Q: The target is a helix-turn-helix domain-containing protein from Eubacteriales: MQPYSDVLSVAEASRFTGYHHNTLTNWCHNGYIRYFEISGGYMIPKSCLLNFLLSPHILDNYRPSKKLVDLAKEFSRQGKSTKKPTAK

The starting antibody Fv is: VH: EVQLVESGAEVKKPGSSVKVSCMASGGTFSNFVFSWVRQAPGQGLEWMGGIFPKRGKINYAQKFQGRVTITADASTSTVYMELSSLRSEDTAVYYCARDTEEDRFVNVGTPMGVWGQGTTVTVSS VL: QSALTQPASLSGSPGQSITISCSGSSSGEFFPGYVSWYQQHPGKAPKLIIYDVTNRPSGVSDRLSGSKSGTTASLTISGLQAEDEADYYCSSVAKKNRLVFGGGTKLTVL

Co-folded model of the target and the binder:
């Protein structure tokens, strides 16, 4: 998990989480995961992605791996939740 | 200091349209999401829609889809809301509001940190 | 149409703490995320007091705090003062990237 930056492309988020890129894109377009555009690509803050993984809908319906859930919980305890990213 | 200044009060007949303006100062206009929120007398807040000028994104609440049009003019730093086919239940105070943060997300459903003073629109015969 | 439920009214005495709840729908694919709170005094525009569940904008008292558990967000006001008497609204992002407000809570300070 450490080779990824604090902001992930959809492809990186797909590799990081194991979810298909269409699933991630759909979650973004519905407003469940915050994202932004750079050079025509979509970028997802890691904090937004990990915070979403702890939602009841994800835990109950998509059953992420225990390792991924444990990582999201650990990240959330460190206070790196959904705080807004820097604009640069 | 950031300010949103709305156009003055309006009295309209049923079936007509109203266009409220909201002029923004402070910051780079196109980099913020702007929203329109209304409040009928004695009622709660109701989100009507939002616009992100830099990204060309617009979204409307389902209730107002087809009757509301939100536009922005970066040259005058002004956001507009036009509501058509007015009915008496459209009598309300109409607020414009702006996102707290500059250009971080494509989403238009953002926190509203800056508010206009409100524009009273009265729809009566 | 609001998926966010708030108590219609609450009251407290000066110096007490109170908590206002904002509960989202648990139906299926819907998840109301990114909760914000607004304070509105009579005749005034709303004021953002909490965004993204826990963050206070500059100039908002640290007596106001937010939290979330499951599909319920909470606004806690400690050390109640007369100026805290107002209407309080939560908001969240709803499906299709729309925003929705809760019905509002009238807080009375006795």
């Amino acid at each position: 998990m450490q080779p990824y930056s604090d902001v992930l492309s959809v492809a990186e988020a797909s590799r990081f989480t194991g979810y298909h890129h269409n699933t991630l894109t759909n979650w973004c377009h519905n407003g469940y995961i915050r994202y932004f555009e750079i050079s025509g690509g979509y970028m997802i803050p890691k904090s937004c992605l990990l915070n979403f993984l702890l939602s009841p809908h994800i835990l109950d319906n998509y059953r992420p791996s225990k390792k991924l859930v444990d990582l999201a919980k650990e990240f959330s305890r460190q206070g790196k939740s959904t705080k807004k990213p820097t604009a640069k | 200091e950031v300010q949103l200044v709305e156009s003055g009060a309006e009295v309209k007949k049923p079936g007509s349209s109203v266009k409220v303006s909201c002029m923004a100062s402070g910051g780079t206009f196109s980099n913020f999401v702007f929203s329109w929120v209304r409040q009928a007398p004695g009622q709660g807040l109701e989100w009507m829609g939002g616009i992100f000028p830099k990204r060309g994104k617009i979204n409307y609440a389902q209730k107002f889809q087809g009757r509301v049009t939100i536009t922005a003019d970066a040259s005058t730093s002004t956001v507009y809301m036009e509501l058509s086919s007015l009915r008496s239940e459209d009598t309300a105070v109409y607020y414009c509001a702006r996102d707290t943060e500059e250009d971080r997300f494509v989403n238009v459903g953002t926190p509203m940190g800056v508010w206009g003073q409100g524009t009273t629109v009265t729809v009566s015969s | 149409q609001s998926a966010l439920t708030q108590p219609a009214s609450l009251s407290g005495s000066p110096g007490q703490s109170i908590t206002i709840s904002c509960s989202g729908s648990s139906s299926g694919e819907f998840f109301p995320g990114y909760v914000s709170w607004y304070q509105q005094h009579p005749g005034k525009a709303p004021k953002l007091i909490i965004y993204d569940v826990t963050n206070r904008p500059s100039g908002v008292s640290d007596r106001l705090s937010g939290s979330k558990s499951g599909t319920t967000a909470s606004l806690t006001i400690s050390g109640l003062q007369a100026e805290d008497e107002a209407d309080y609204y939560c908001s969240s992002v709803a499906k299709k990237n729309r925003l929705v407000f809760g019905g509002g809570t009238k807080l009375t300070v006795l």

Where do they meet?

A: Mainly along target residues Asn30 to Glu37. Structures and outcomes here all come from prediction, with no experiment behind them. H: and L: mark the antibody's heavy and light chains, each numbered sequentially; target residues have no prefix.

Q: What do L:G28T, L:Y51Q, L:D52E and L:N55Q do?

A: L:Gly28's backbone hydrogen-bonds to His57 and L:Asp52 forms a salt bridge with Arg34; the others lack steady contacts. The modelled interface deteriorates, leaving no reliable pose from which to read contacts. Glutamate keeps the charge but may overreach.

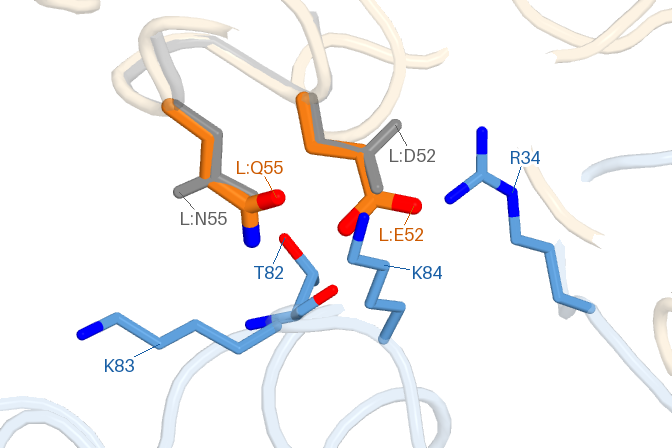
L:D52E and L:N55Q overlaid on the starting pose near Arg34 and Lys84, with old side chains gray, new ones orange and target residues blue. The close-ups each come from a single predicted structure, whose polar contacts are dashed; only those that persist from model to model count as bonds in the text.

Q: And H:R104E, L:E29D and L:N97D?

A: H:Arg104 touches Ala87, while the backbones of L:Glu29 and L:Asn97 hydrogen-bond to Tyr32 and Asn30. This variant is predicted to diminish binding. Its placement is uncertain, but the added negative charge may be unfavorable.

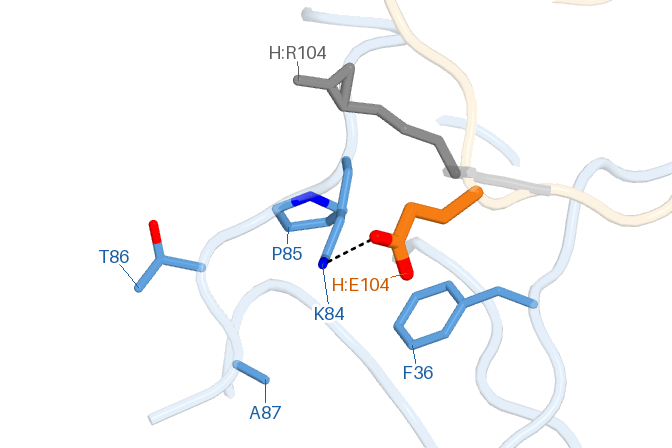
H:R104E near Phe36 and Ala87.

Q: What about H:F105W, H:N107V and L:N97T?

A: H:Phe105 nestles among Arg34, Tyr35, Phe36, Pro45 and Pro85; H:Asn107 touches Arg34, and L:Asn97 bonds to Asn30. The changes are predicted to destabilize the complex. New contacts are unclear, though tryptophan may be too bulky.

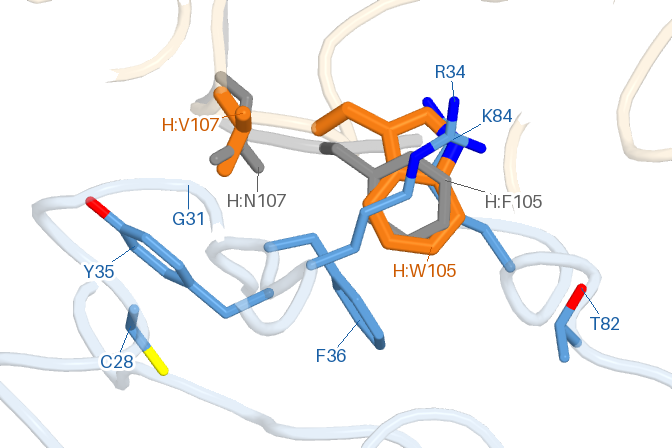
H:F105W and H:N107V near Arg34, Tyr35 and Phe36.

Q: How about H:V106I, H:N107Q and L:K96G?

A: H:Val106 pairs backbones with Tyr35 and touches Tyr35, Phe36 and Glu37. H:Asn107 meets Arg34, and L:Lys96's backbone bonds to Asn30. The modelled interface improves, making this the current lead.

Both backbone bonds survive. H:Ile106 trades Glu37 for Tyr42, H:Gln107 also reaches Gly31, and H:Asp99 gains a salt bridge with Lys84. The longer heavy-chain residues may fill the site better, though no change is isolated.

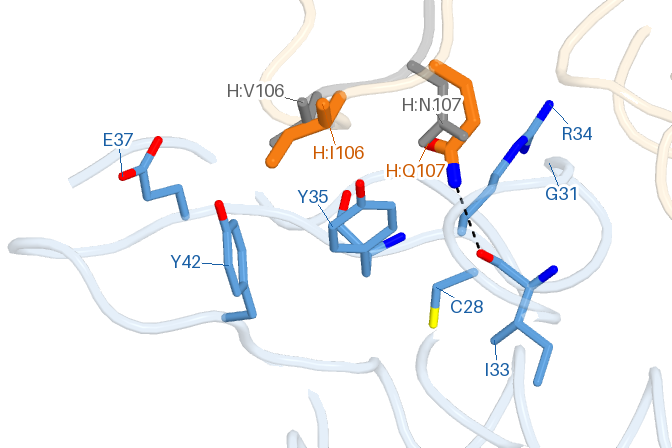
H:V106I and H:N107Q near Gly31, Arg34, Tyr35 and Tyr42.

Q: From there, what of H:E101G, H:R104L and H:I106V?

A: H:Glu101 grazes Lys84, H:Arg104 touches Ala87, and H:Ile106 lies against Tyr35, Phe36 and Tyr42. Predicted binding diminishes sharply, with no dependable pose. Glycine may loosen the loop while valine trims its packing.

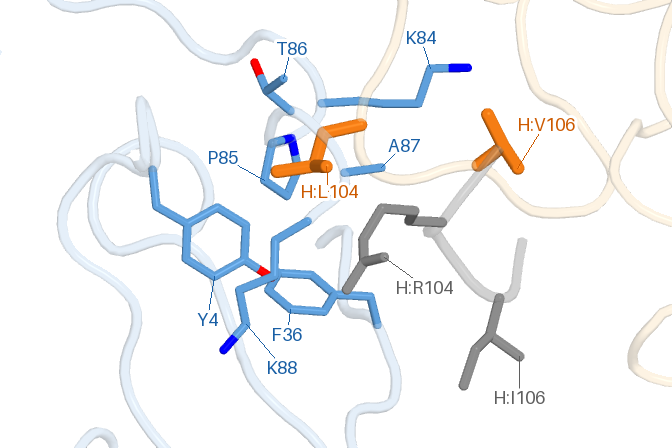
H:R104L and H:I106V overlaid on the lead's pose near Phe36 and Ala87.

Q: And H:D103L, H:F105A, L:G28A and L:N55A?

A: H:Asp103 pairs with Lys84, H:Phe105 covers the patch around Phe36, and L:Gly28 bonds to His57; L:Asn55 has no steady partner. The modelled interface deteriorates greatly. Contacts are unresolved, but losing the large aromatic ring is a plausible cause.

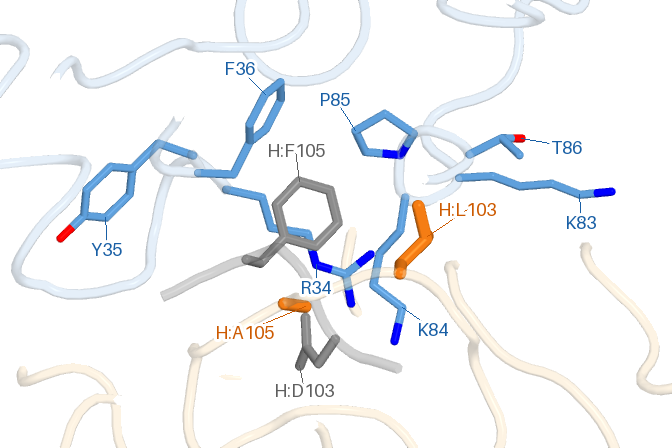
H:F105A and H:D103L overlaid on the lead's pose near Phe36 and Lys84.

Q: What happens with H:F105L, L:G33R, L:N55V and L:G96K?

A: H:Phe105 covers that same patch, L:Gly33 brushes Asn51, L:Asn55 lacks steady contact, and L:Gly96 bonds to Asn30. This set is predicted to destabilize the complex severely, leaving its geometry uncertain. Leucine, though hydrophobic, may replace a flat ring poorly.

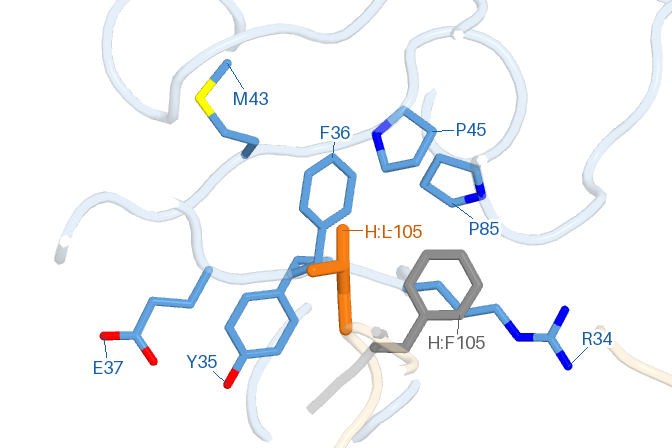
H:F105L overlaid on the lead's pose near Arg34, Phe36 and Pro45.

Q: And H:Q107I, L:G28V and L:K95V?

A: H:Gln107 meets Gly31 and Arg34, L:Gly28 bonds to His57, and L:Lys95 rests on Tyr32. Binding is predicted to diminish greatly, and no clear pose emerges. Branching close to the backbone may strain these loops.

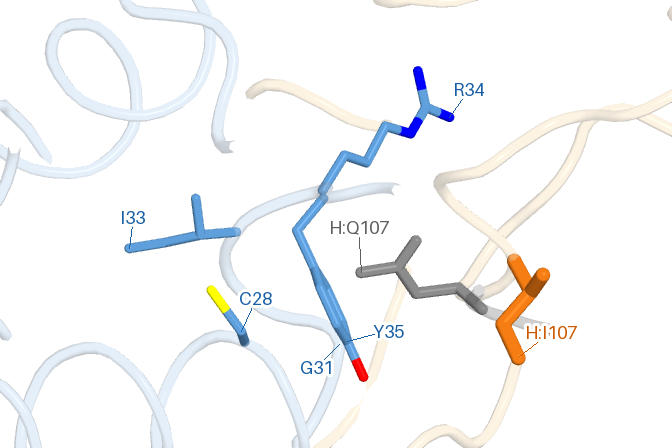
H:Q107I overlaid on the lead's pose near Gly31 and Arg34.

Q: What about L:S26D, L:S27N and L:G96E?

A: L:Ser26 skims His57, L:Ser27 has no steady partner, and L:Gly96 bonds to Asn30. The modelled interface deteriorates badly. There is no trustworthy pose, and the old contacts don't explain the drop.

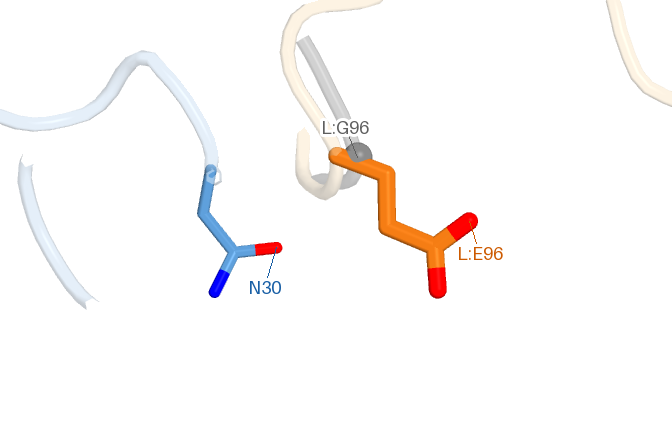
L:G96E overlaid on the lead's pose near Asn30.

Q: How do H:I106L, L:S27T, L:Y34Q and L:A94L fare?

A: H:Ile106 lies along Tyr35, while L:Tyr34 touches Tyr32 and Arg34 and hydrogen-bonds to their backbones. L:Ala94 grazes Asn30 and Tyr32; L:Ser27 lacks steady contact. The variant is predicted to destabilize the complex greatly. Its placement is unclear, but glutamine probably cannot reproduce tyrosine's packing and reach.

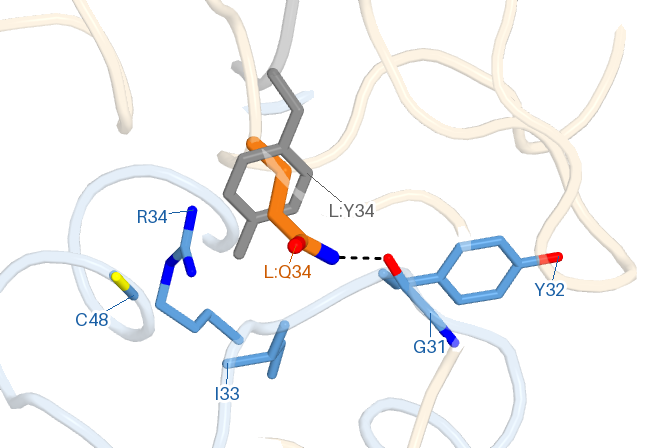
L:Y34Q near Tyr32 and Arg34.

Q: And L:V93I, L:K95P and L:N97G?

A: The original residues contact Gly31, Tyr32 and Asn30, respectively. Predicted binding diminishes, with new contacts undetermined. Proline and glycine may reshape the loop that pairs with Asn30's backbone.

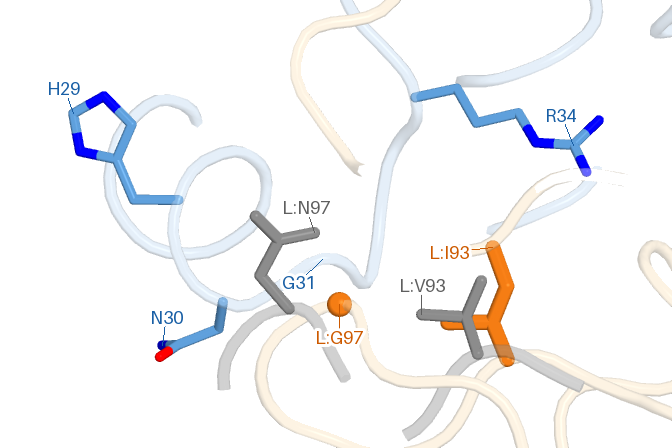
L:N97G and L:V93I near Asn30 and Gly31.

Q: What of H:I106L, L:F31N, L:A94L and L:N97F?

A: H:Ile106 pairs with Tyr35, L:Phe31 contacts Tyr32, Phe52, Ser55, His57 and Ile58, and the other two meet Asn30. The modelled interface deteriorates steeply, without a settled pose. Small, polar asparagine may leave that largely hydrophobic patch uncovered.

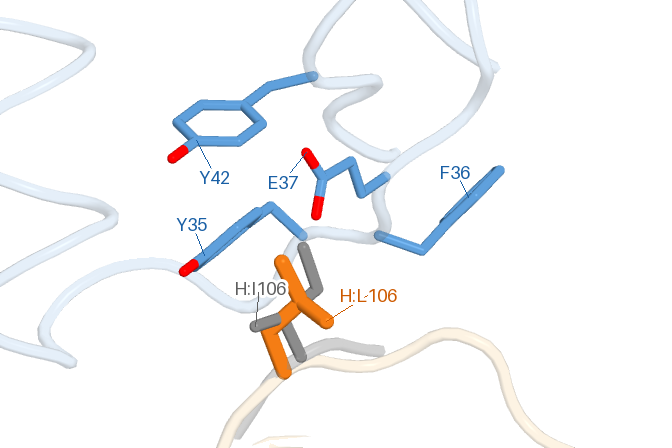
H:I106L near Tyr35, Phe36 and Tyr42.

Q: And H:D99E, H:D103Q, L:Y34E and L:K95V?

A: Both aspartates pair with Lys84, L:Tyr34 holds Tyr32 and Arg34, and L:Lys95 touches Tyr32. Together the changes are predicted to diminish binding sharply. The arrangement is uncertain, but tyrosine's loss is again a suspect.

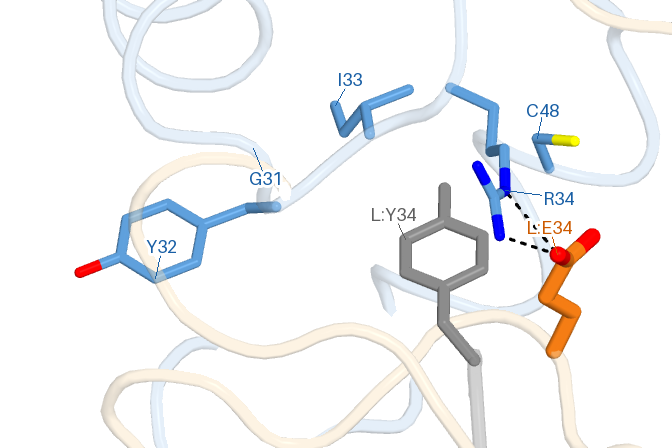
L:Y34E near Tyr32 and Arg34.

Q: What do H:P111R, L:S27N and L:D52H do?

A: H:Pro111 brushes Arg34, L:Asp52 forms a salt bridge with it, and L:Ser27 has no steady partner. A large destabilization of the complex is predicted, with no reliable geometry. Removing an acid and adding arginine nearby may repel Arg34.

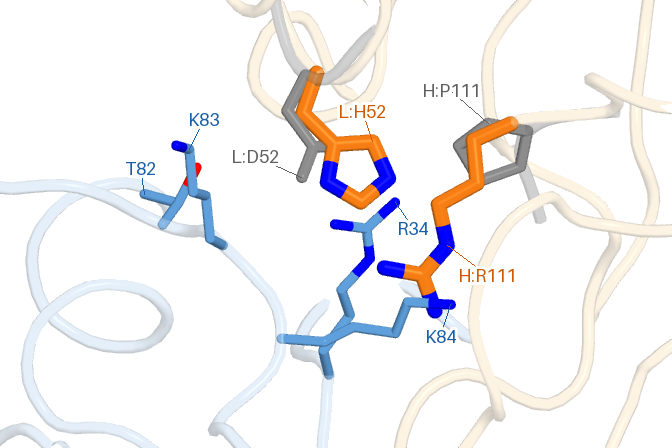
L:D52H and H:P111R overlaid on the lead's pose near Arg34 and Lys84.

Q: How about H:Q107Y, L:G28S and L:D52S?

A: H:Gln107 and L:Asp52 both engage Arg34, and L:Gly28 bonds to His57. The modelled interface deteriorates greatly. Contacts cannot be assigned, but serine lacks the charge for a salt bridge, and tyrosine may crowd the site.

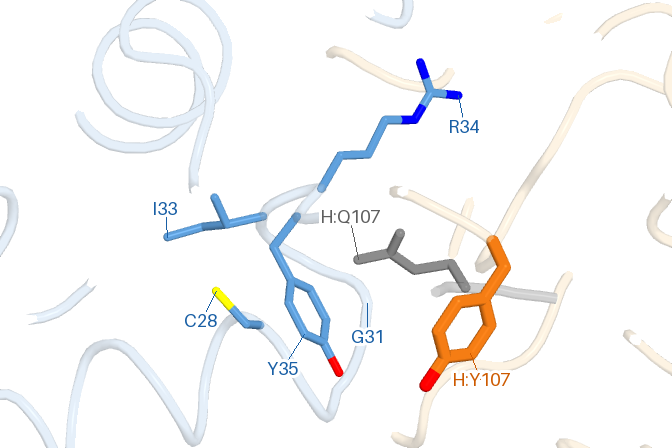
H:Q107Y overlaid on the lead's pose near Gly31 and Arg34.

Q: And H:D103N, H:V108F, H:G109A and L:P32G?

A: Only H:Asp103 has a steady partner, Lys84, with which it forms a salt bridge. This variant is predicted to boost binding greatly and becomes the current lead.

None of the new residues steadily touches the target. Elsewhere, H:Lys57 gains a salt bridge with Glu37, L:Val93 reaches Tyr32, and L:Asn97 meets Gly31. H:Asp99 and H:Phe105 release Lys84, and H:Ile106 leaves Phe36. The benefit is probably indirect, through loop shape, and cannot be assigned to one change.

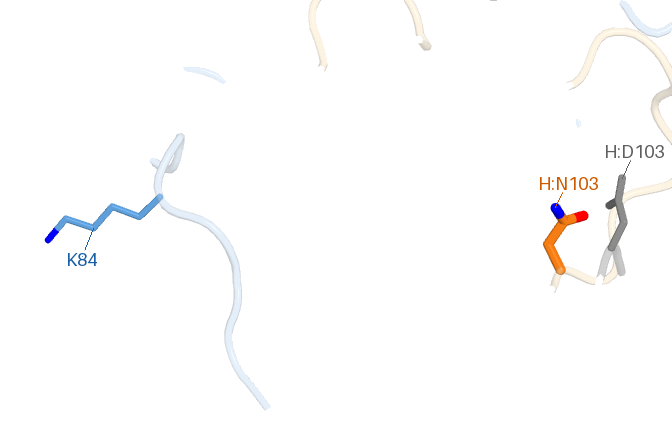
H:D103N near Lys84.

Q: Which design is best overall?

A: That one, whose modelled interface improves greatly on the start: VH: EVQLVESGAEVKKPGSSVKVSCMASGGTFSNFVFSWVRQAPGQGLEWMGGIFPKRGKINYAQKFQGRVTITADASTSTVYMELSSLRSEDTAVYYCARDTEENRFIQFATPMGVWGQGTTVTVSS VL: QSALTQPASLSGSPGQSITISCSGSSSGEFFGGYVSWYQQHPGKAPKLIIYDVTNRPSGVSDRLSGSKSGTTASLTISGLQAEDEADYYCSSVAKGNRLVFGGGTKLTVL

It carries H:D103N, H:V106I, H:N107Q, H:V108F, H:G109A, L:P32G and L:K96G. Confidence in its predicted interface is moderate.

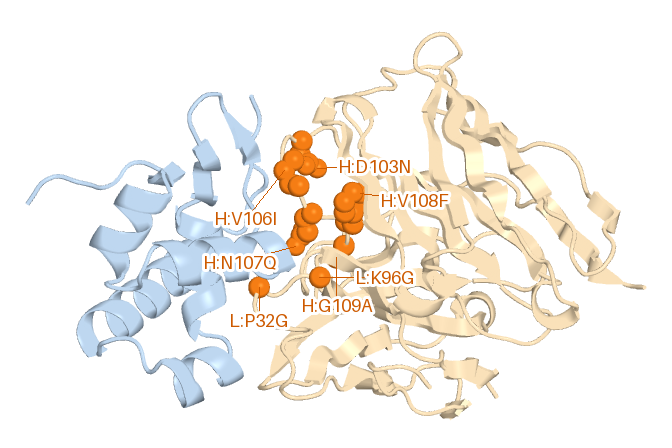
The final complex, with the target pale blue, the binder pale orange and changed side chains as orange spheres.

Q: What does this target want from a binder?

A: The predictions favor surrounding Arg34 with the charge of L:Asp52, hydrogen bonds from H:Gln107 and L:Tyr34, and the ring of H:Phe105, which also covers Tyr35, Phe36 and Pro45. Hydrophobic H:Ile106 pairs backbones with Tyr35, aromatic L:Phe31 covers Tyr32, Phe52 and His57, and basic H:Lys57 meets Glu37. The backbones of L:Gly96 and L:Asn97 hold Asn30, while salt bridges to Lys84 appear dispensable.

Because changes come in groups, single-position lessons are inferences. Still, the predictions argue against replacing those aromatic residues or L:Asp52, and for exploring neighboring loop positions that make no contact themselves.